# Shaping a nanobody against O13800

The surface this nanobody covered on its target, the protein with UniProt accession O13800, was a stretch of beta sheet bordered by helices and loops, with a mix of hydrophobic and charged side chains. Nothing was measured in a lab: every structure was predicted, and each effect was judged from the modelled interface.

Target sequence: MNQVTQFSGNSANLMLYWILKSYYSRFDRIMWIDTLGTFNPAALPLPCLEKTMLVRSFDAQGLKDAVDELESNLKSSEDQAYALCIDSFSNPIGLLMAQGNISFAHAFMMTLGRKCRILTRKFRLAVYLSTSLVYIKQLHLSKPALGNSWPFCLDHSYILEDQQHNKCLVHCNQSRKDLLGCSQLFLLLKGSFTHEYLTIDFYNGTPVSVSSKLHVSPSLYHSSTLNSPS

Starting nanobody: DVQLVESGGGLVQPGGSLRLSCAASGRTFSSYAVGWFRQAPGKEREFIGAISGSGGSTYYAISEWGRFTISRDNSKNTLYLQMNSLRPEDTAVYYCAAKEYFTAVSYSDYDYWGQGTLVTVSS

The predicted pose of the binder on its target:
Amino acid sequence: MNQVTQFSGNSANLMLYWILKSYYSRFDRIMWIDTLGTFNPAALPLPCLEKTMLVRSFDAQGLKDAVDELESNLKSSEDQAYALCIDSFSNPIGLLMAQGNISFAHAFMMTLGRKCRILTRKFRLAVYLSTSLVYIKQLHLSKPALGNSWPFCLDHSYILEDQQHNKCLVHCNQSRKDLLGCSQLFLLLKGSFTHEYLTIDFYNGTPVSVSSKLHVSPSLYHSSTLNSPS
Amino acid sequence: DVQLVESGGGLVQPGGSLRLSCAASGRTFSSYAVGWFRQAPGKEREFIGAISGSGGSTYYAISEWGRFTISRDNSKNTLYLQMNSLRPEDTAVYYCAAKEYFTAVSYSDYDYWGQGTLVTVSS
């Protein structure tokens, strides 16, 4: 709680669902900002949905407006614990950058990211973001979107690498705590994390504090089917 | 300072579709969050969804997700509610409501109300 955490990759939104399914009882209110139109309510238990406000925002201004509305709600209810999930943060920013004014898009993104982080310090707020990966062919490397300045707005960043056999490896990309680096393995079946085993490897020497709430061997368990938004 | 008029209600068969309109007049429409509510006989007004004053975000009650879509036409100062896959339990008077700046789920936070339009879903 009280941190900004990013998950990057094709399965990043499934991690957001897993977090809420695992921890919704710790929050009084949840705001889910859906920038892709892909929110799947079947991925969450009914008690979680009952405290969730779905917000659909398809451009950068809509994303800013939703965060401003969250700030207004936080000010009126300072004793309540909130979760903010943004799926995906990178899409509306990428659209803004594609309009050609990169400096404006970058400034907009950084202002919004700093605001999210300030809100997590001032209020009882956890922020969970999904972003895309960008493959850099010349370097044979995938990295989170949004460029080199964006990580200054984050407390934690994880890269999700889809694996064969419905698994997803989670790499720590960044942590603001001095933690051992690790990677986590999820059992991913048809877009569902129902029984997961988290294995964290070193990534760039940065360790991560990660929930080990479920222990699942791929040879012993199967996930249930999740109704995918796509 | 804003006047709201709903239209487009009527009788529709189960599984059918209907589009409601909310025409706004008065002060600048873009400074108001506008929400859709409904009230069935004997029940409290129920939040359906809303659009922020800036128009950048739409908000939906989870129970209505996927069937209802809120949209806006700024050139006509009009808000729409597209309702699909209608069921008999959707029968209600549908209201458009406005408040300054930010959306809310509670009907008591909205300052301006339309007269309502009746939607009946019946075979």
């Amino acid at each position: 709680m009280n941190q900004v955490t990013q998950f990057s990759g094709n399965s990043a939104n499934l991690m957001l669902y897993w977090i809420l399914k695992s921890y919704y009882s710790r929050f009084d209110r949840i705001m889910w900002i859906d920038t892709l139109g892909t929110f799947n309510p079947a991925a969450l238990p009914l008690p979680c949905l009952e405290k969730t406000m779905l917000v659909r925002s398809f451009d950068a201004q809509g994303l800013k407006d939703a965060v401003d509305e969250l700030e207004s709600n936080l000010k009126s209810s300072e004793d309540q614990a909130y979760a903010l999930c943004i799926d995906s943060f990178s899409n509306p920013i990428g659209l803004l950058m594609a309009q050609g004014n990169i400096s404006f898009a970058h400034a907009f993104m950084m202002t919004l990211g700093r605001k999210c982080r300030i809100l997590t310090r001032k209020f009882r707020l956890a922020v969970y973001l999904s972003t895309s990966l960008v493959y850099i062919k010349q370097l044979h490397l995938s990295k989170p979107a949004l460029g080199n300045s964006w990580p200054f707005c984050l407390d934690h960043s994880y890269i999700l690498e889809d694996q064969q056999h419905n698994k997803c490896l989670v790499h720590c990309n960044q942590s603001r705590k001095d933690l051992l680096g690790c990677s986590q393995l999820f059992l991913l079946l048809k877009g569902s994390f129902t029984h997961e085993y988290l294995t964290i490897d070193f990534y760039n020497g940065t360790p991560v504090s990660v929930s080990s709430k479920l222990h699942v061997s791929p040879s012993l368990y199967h996930s249930s089917t999740l109704n995918s938004p796509s | 300072d804003v006047q709201l008029v709903e239209s487009g209600g009527g009788l529709v068969q189960p599984g059918g579709s209907l589009r409601l309109s909310c025409a706004a007049s008065g002060r600048t429409f873009s400074s108001y969050a506008v929400g859709w509510f409904r009230q069935a006989p004997g029940k409290e007004r129920e939040f359906i969804g809303a659009i922020s004053g800036s128009g950048g975000s739409t908000y939906y009650a989870i129970s209505e997700w996927g069937r209802f879509t809120i949209s806006r036409d700024n050139s006509k100062n009009t808000l729409y509610l597209q309702m699909n896959s209608l069921r008999p339990e959707d029968t209600a008077v549908y209201y458009c409501a406005a408040k300054e700046y930010f959306t809310a789920v509670s009907y008591s936070d909205y300052d301006y109300w339309g007269q309502g339009t009746l939607v009946t879903v019946s075979s």

Residues are numbered sequentially along each chain, not by an antibody scheme. The starting nanobody had no reliable placement on the target. Each step modified the current lead, meaning the best design up to that point.

## Step 1: Isoleucine 62 to phenylalanine, tryptophan 65 to lysine

Changing isoleucine 62 to phenylalanine and tryptophan 65 to lysine, both in the binder's framework, made predicted affinity far higher. The nanobody now had a defined position, with Phe62 against the target's Phe39, Pro41, Leu49 and Leu54, and Lys65 against target Leu46. This hydrophobic patch plausibly suited both the ring and lysine's hydrocarbon stem, though neither change was tested alone. The pair became the current lead.

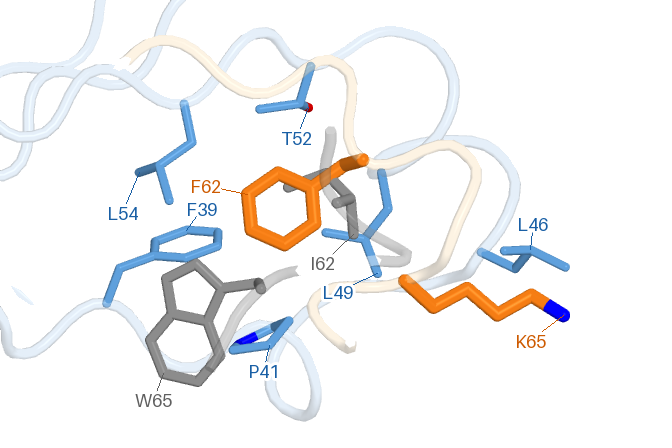
Isoleucine 62 to phenylalanine and tryptophan 65 to lysine, with old side chains gray, new ones orange, and target residues including Phe39, Leu46 and Leu49 blue. Here and below, any dashes link polar atoms that lie close in one sampled model; a bond that most other predictions lack is treated as absent in the text.

## Step 2: Tyrosine 59 to phenylalanine, phenylalanine 62 to isoleucine

Tyrosine 59 to phenylalanine, in the CDR2 loop, together with phenylalanine 62 to isoleucine was computed to be strongly unfavorable. Binder Tyr59 had rested on target Met53, Val55 and Glu69, and Phe62 on the hydrophobic patch, but now the nanobody could not be placed reliably. The equally unsettled starting design also carried Ile62, making that change a suspect.

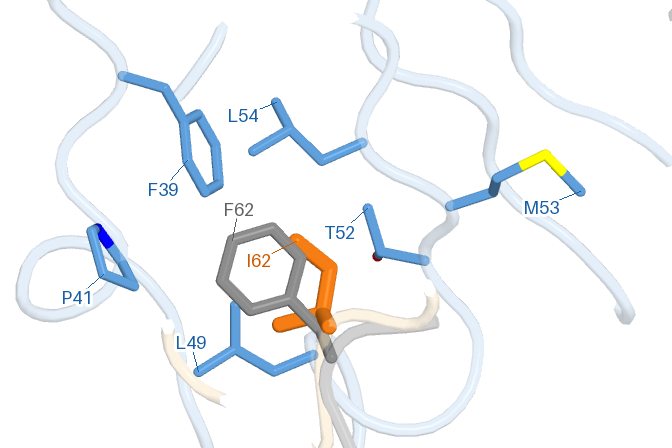
Phenylalanine 62 to isoleucine, with target Phe39, Pro41, Leu49 and Leu54.

## Step 3: Tyrosine 59 to isoleucine, alanine 104 to lysine, valine 105 to tyrosine

With tyrosine 59 to isoleucine, plus alanine 104 to lysine and valine 105 to tyrosine in CDR3, predicted affinity was far lower. Binder Tyr59 and Val105 had both leaned on target Met53, while Ala104 grazed target Glu69 and Asn73. No dependable arrangement remained, perhaps because the reshaped side chains no longer fitted around that methionine.

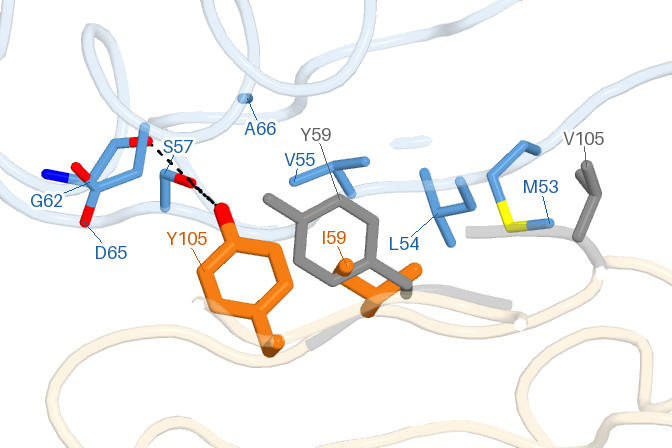
Tyrosine 59 to isoleucine and valine 105 to tyrosine, with target Met53, Val55 and Asp65.

## Step 4: Phenylalanine 62 to valine, serine 106 to phenylalanine

Pairing phenylalanine 62 to valine with serine 106 to phenylalanine lowered predicted affinity. The smaller Val62 kept target Leu49 and Leu54 and added Thr52, but lost Phe39 and Pro41. Binder Phe106 reached target Met53, where serine had made no lasting contact. Thinner coverage of the hydrophobic patch may have outweighed that addition.

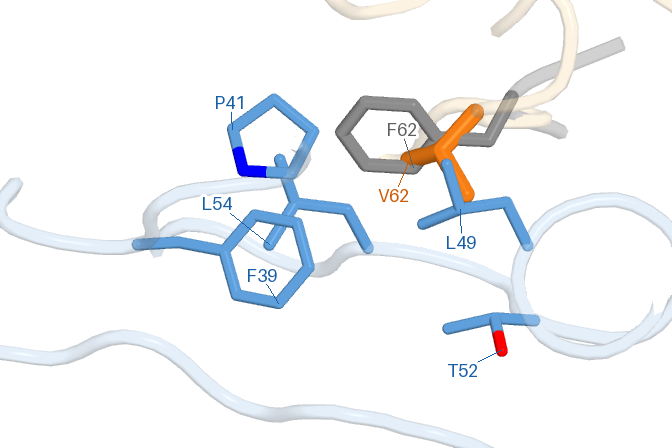
Phenylalanine 62 to valine, with target Phe39, Pro41, Leu49, Thr52 and Leu54.

## Step 5: Phenylalanine 62 to valine, threonine 103 to lysine, serine 106 to methionine

The combination of phenylalanine 62 to valine, threonine 103 to lysine and serine 106 to methionine was computed to be favorable. This time Val62 touched target Phe39, Leu49, Thr52, Met53 and Leu54, and its backbone hydrogen-bonded to that of Thr52. Binder Met106 lay against target Met53 and made a backbone hydrogen bond to Glu69, while binder Tyr60 gained contact with target Arg56.

Lys103 had no steady partner, whereas threonine had brushed target Glu69. Flexible methionine may have let the surfaces settle together, but the credit belongs to the group, which became the current lead.

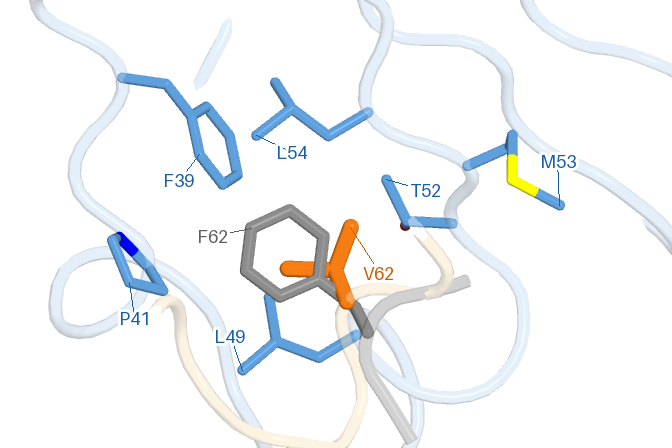
Phenylalanine 62 to valine, with target Phe39, Leu49, Thr52, Met53 and Leu54.

## Step 6: Threonine 58 to tyrosine, lysine 103 to threonine, methionine 106 to serine

After threonine 58 to tyrosine, lysine 103 to threonine and methionine 106 to serine, predicted affinity was lower. Binder Tyr58 kept the backbone bond to target Arg56 and reached target Phe58, and Thr103 hydrogen-bonded to target Glu69. However, Ser106 lost methionine's contacts, and its neighbors loosened: Val105 lost a bond to target Glu69, and Tyr107 left target Arg29 and Asn73. That retreat of CDR3 probably outweighed the gains.

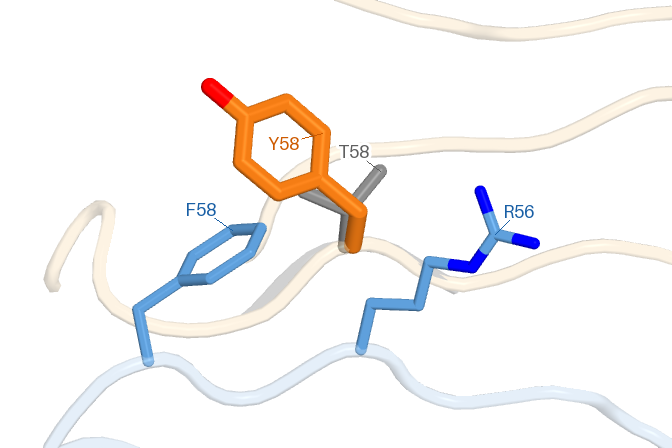
Threonine 58 to tyrosine, with target Arg56 and Phe58.

## Step 7: Glycine 56 to asparagine

On its own, glycine 56 to asparagine made predicted affinity far lower. This CDR2 glycine had skimmed target Arg56, Ser57, Phe58 and Gly62, and asparagine added faint contact with Asp59 and Gln61. Binder Tyr60 left target Arg56, while CDR3 gained contacts. These shifts do not explain so large a drop; the loop may need a backbone shape that glycine adopts more easily.

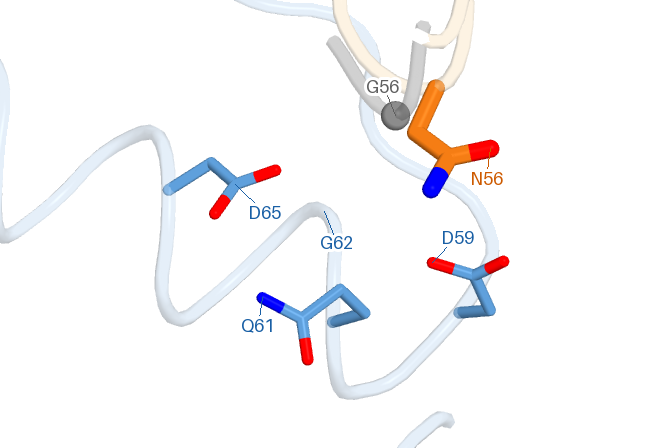
Glycine 56 to asparagine, with target Asp59, Gln61, Gly62 and Asp65.

## Step 8: Lysine 103 to threonine, methionine 106 to tryptophan

Lysine 103 to threonine with methionine 106 to tryptophan was computed to be unfavorable. Trp106 spread across target Arg29, Met31, Met53, Asn73 and Tyr82 but lacked the backbone bond to Glu69, and binder Tyr107 lost target Asn73. Thr103 made only glancing contacts. The bulky ring may have displaced the loop even while touching more surface.

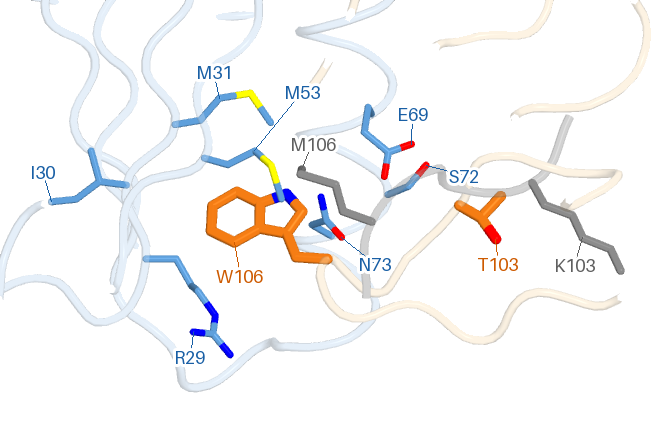
Methionine 106 to tryptophan and lysine 103 to threonine, with target Arg29, Met31, Met53, Glu69 and Asn73.

## Step 9: Threonine 58 to glutamate

Changing threonine 58 to glutamate left predicted affinity about the same. Glu58 retained the backbone bond to target Arg56, formed a salt bridge with it and touched target Phe58. Meanwhile, binder Tyr60 lost its packing against target Leu54 and Arg56, and Val62 left target Met53. Gains and losses apparently cancelled, and the change was not kept.

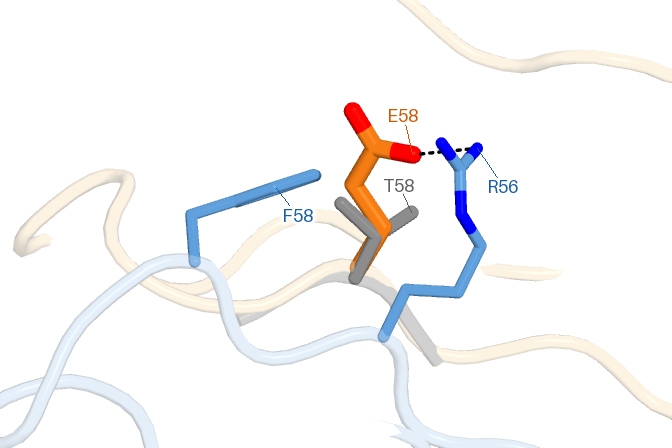
Threonine 58 to glutamate, with target Arg56 and Phe58.

## Step 10: Phenylalanine 102 to tyrosine

With phenylalanine 102 to tyrosine in CDR3, predicted affinity was higher. Neither ring made consistent contact with the target. Elsewhere, binder Ala61 gained contact with target Met53 as binder Tyr59 lost it. The contacts offer no clear explanation, so the added hydroxyl may have acted indirectly. This design became the current lead.

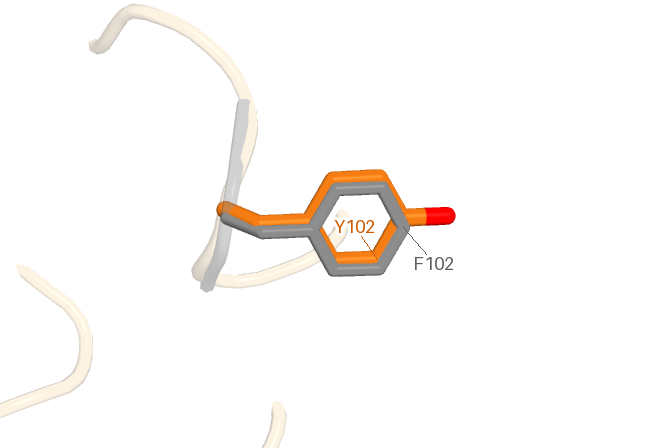
Phenylalanine 102 to tyrosine, with no target residue near enough to draw.

## Step 11: Serine 54 to arginine, tyrosine 59 to phenylalanine

Together, serine 54 to arginine and tyrosine 59 to phenylalanine were computed to be unfavorable. Binder Arg54 replaced a hydrogen bond to target Asp65 with salt bridges to Asp65 and Glu69. Phe59 kept tyrosine's contacts and added target Met53. However, binder Ala61 and Tyr107 lost that methionine, and Met106 lost a backbone bond to target Asn73. Matching the helix's negative charges may have come at the expense of nearby fit.

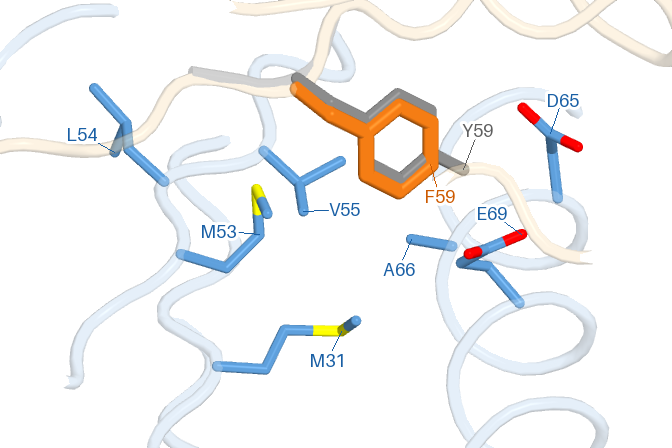
Tyrosine 59 to phenylalanine, with target Met53, Val55 and Glu69.

## Step 12: Tyrosine 102 to phenylalanine, lysine 103 to threonine, methionine 106 to leucine

Tyrosine 102 to phenylalanine, lysine 103 to threonine and methionine 106 to leucine probably lowered predicted affinity. Leu106 rested on target Glu69 and kept the backbone bond to it, but lost Met53 and the bond to Asn73. Binder Phe102 and Thr103 only brushed Glu69. Branched leucine may lack methionine's reach, although this step also undid the favorable change at 102.

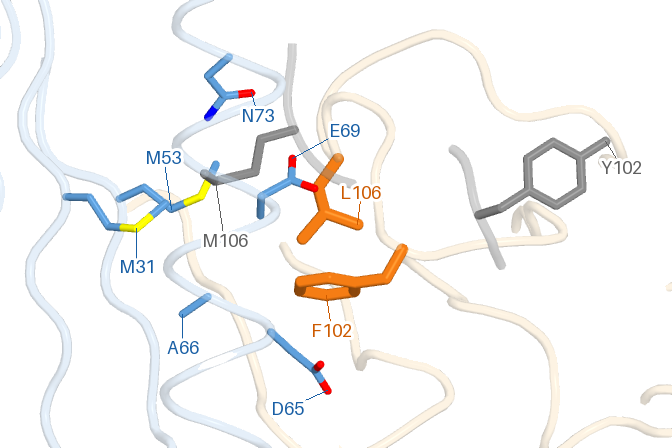
Methionine 106 to leucine and tyrosine 102 to phenylalanine, with target Met53, Glu69 and Asn73.

## Step 13: Threonine 58 to glutamate

Applied to the current lead carrying Tyr102, threonine 58 to glutamate made predicted affinity far lower. The salt bridge to target Arg56 formed again, but binder Val62 lost target Phe39, Leu49 and Thr52, while binder Ser63 and Lys65 picked up contacts there. The framework seems to have slipped across the hydrophobic patch. A previously neutral change thus proved costly in a background differing by a single hydroxyl.

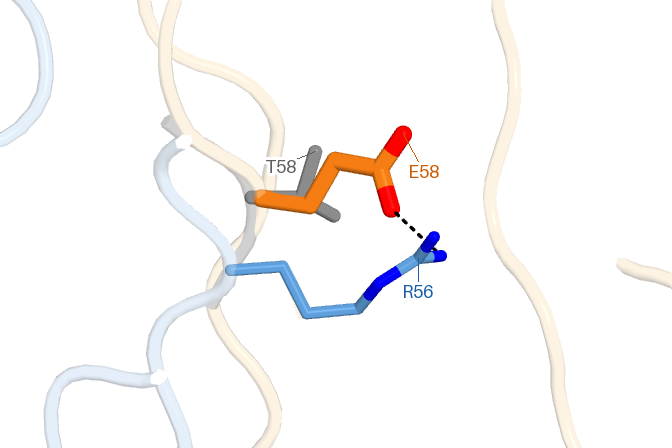
Threonine 58 to glutamate, with target Arg56.

## Step 14: Threonine 58 to glutamate, alanine 104 to leucine

Combining threonine 58 to glutamate with alanine 104 to leucine was computed to be strongly unfavorable. Glu58 again paired with target Arg56, and Leu104 pressed against target Glu69 and Ser72, which alanine had only grazed. Binder Ala61 lost target Met53, Val105 lost its packing against target Glu69, and Met106 lost its bond to target Asn73. Since glutamate alone had already been costly, leucine's own effect was unclear.

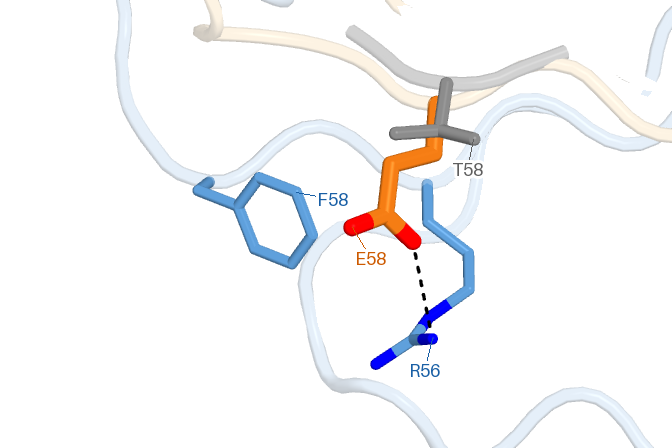
Threonine 58 to glutamate, beside target Arg56 and Phe58.

## What this target wants from a binder

The best design came from step 10, with far higher predicted affinity than the start and a confidently modelled interface. It carried Val62, Lys65, Tyr102, Lys103 and Met106.

Final nanobody: DVQLVESGGGLVQPGGSLRLSCAASGRTFSSYAVGWFRQAPGKEREFIGAISGSGGSTYYAVSEKGRFTISRDNSKNTLYLQMNSLRPEDTAVYYCAAKEYYKAVMYSDYDYWGQGTLVTVSS

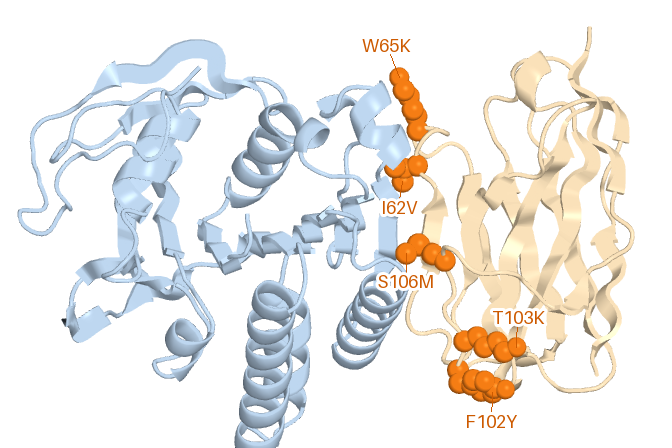
The whole final complex, with the target pale blue, the binder pale orange and side chains that differ from the start as orange spheres.

The predictions favored a binder that used its framework as well as its loops. Binder Thr58 and Tyr60 paired backbone to backbone with target Arg56 and Leu54. The hydrophobic patch took Lys65 alongside phenylalanine or, with the right accompanying changes, valine at binder position 62. In CDR2, small polar Ser54 and Ser57 supplied hydrogen bonds, while aromatic Tyr59 covered target Val55 and Glu69.

Binder Phe47, Ala61, Met106 and Tyr107 surrounded target Met53, and the backbone at 105 and 106 bonded to target Glu69. Flexible, hydrophobic methionine was favored at 106, though it was never separated from Lys103. Tyrosine was preferred at 102 despite having no steady contact.

The predictions argued against asparagine at binder position 56, glutamate at 58 alongside Tyr102 and, less certainly, isoleucine at 62 or large rings at 106. Overall, they favored preserving hydrophobic packing and backbone hydrogen bonds over adding salt bridges or bulk.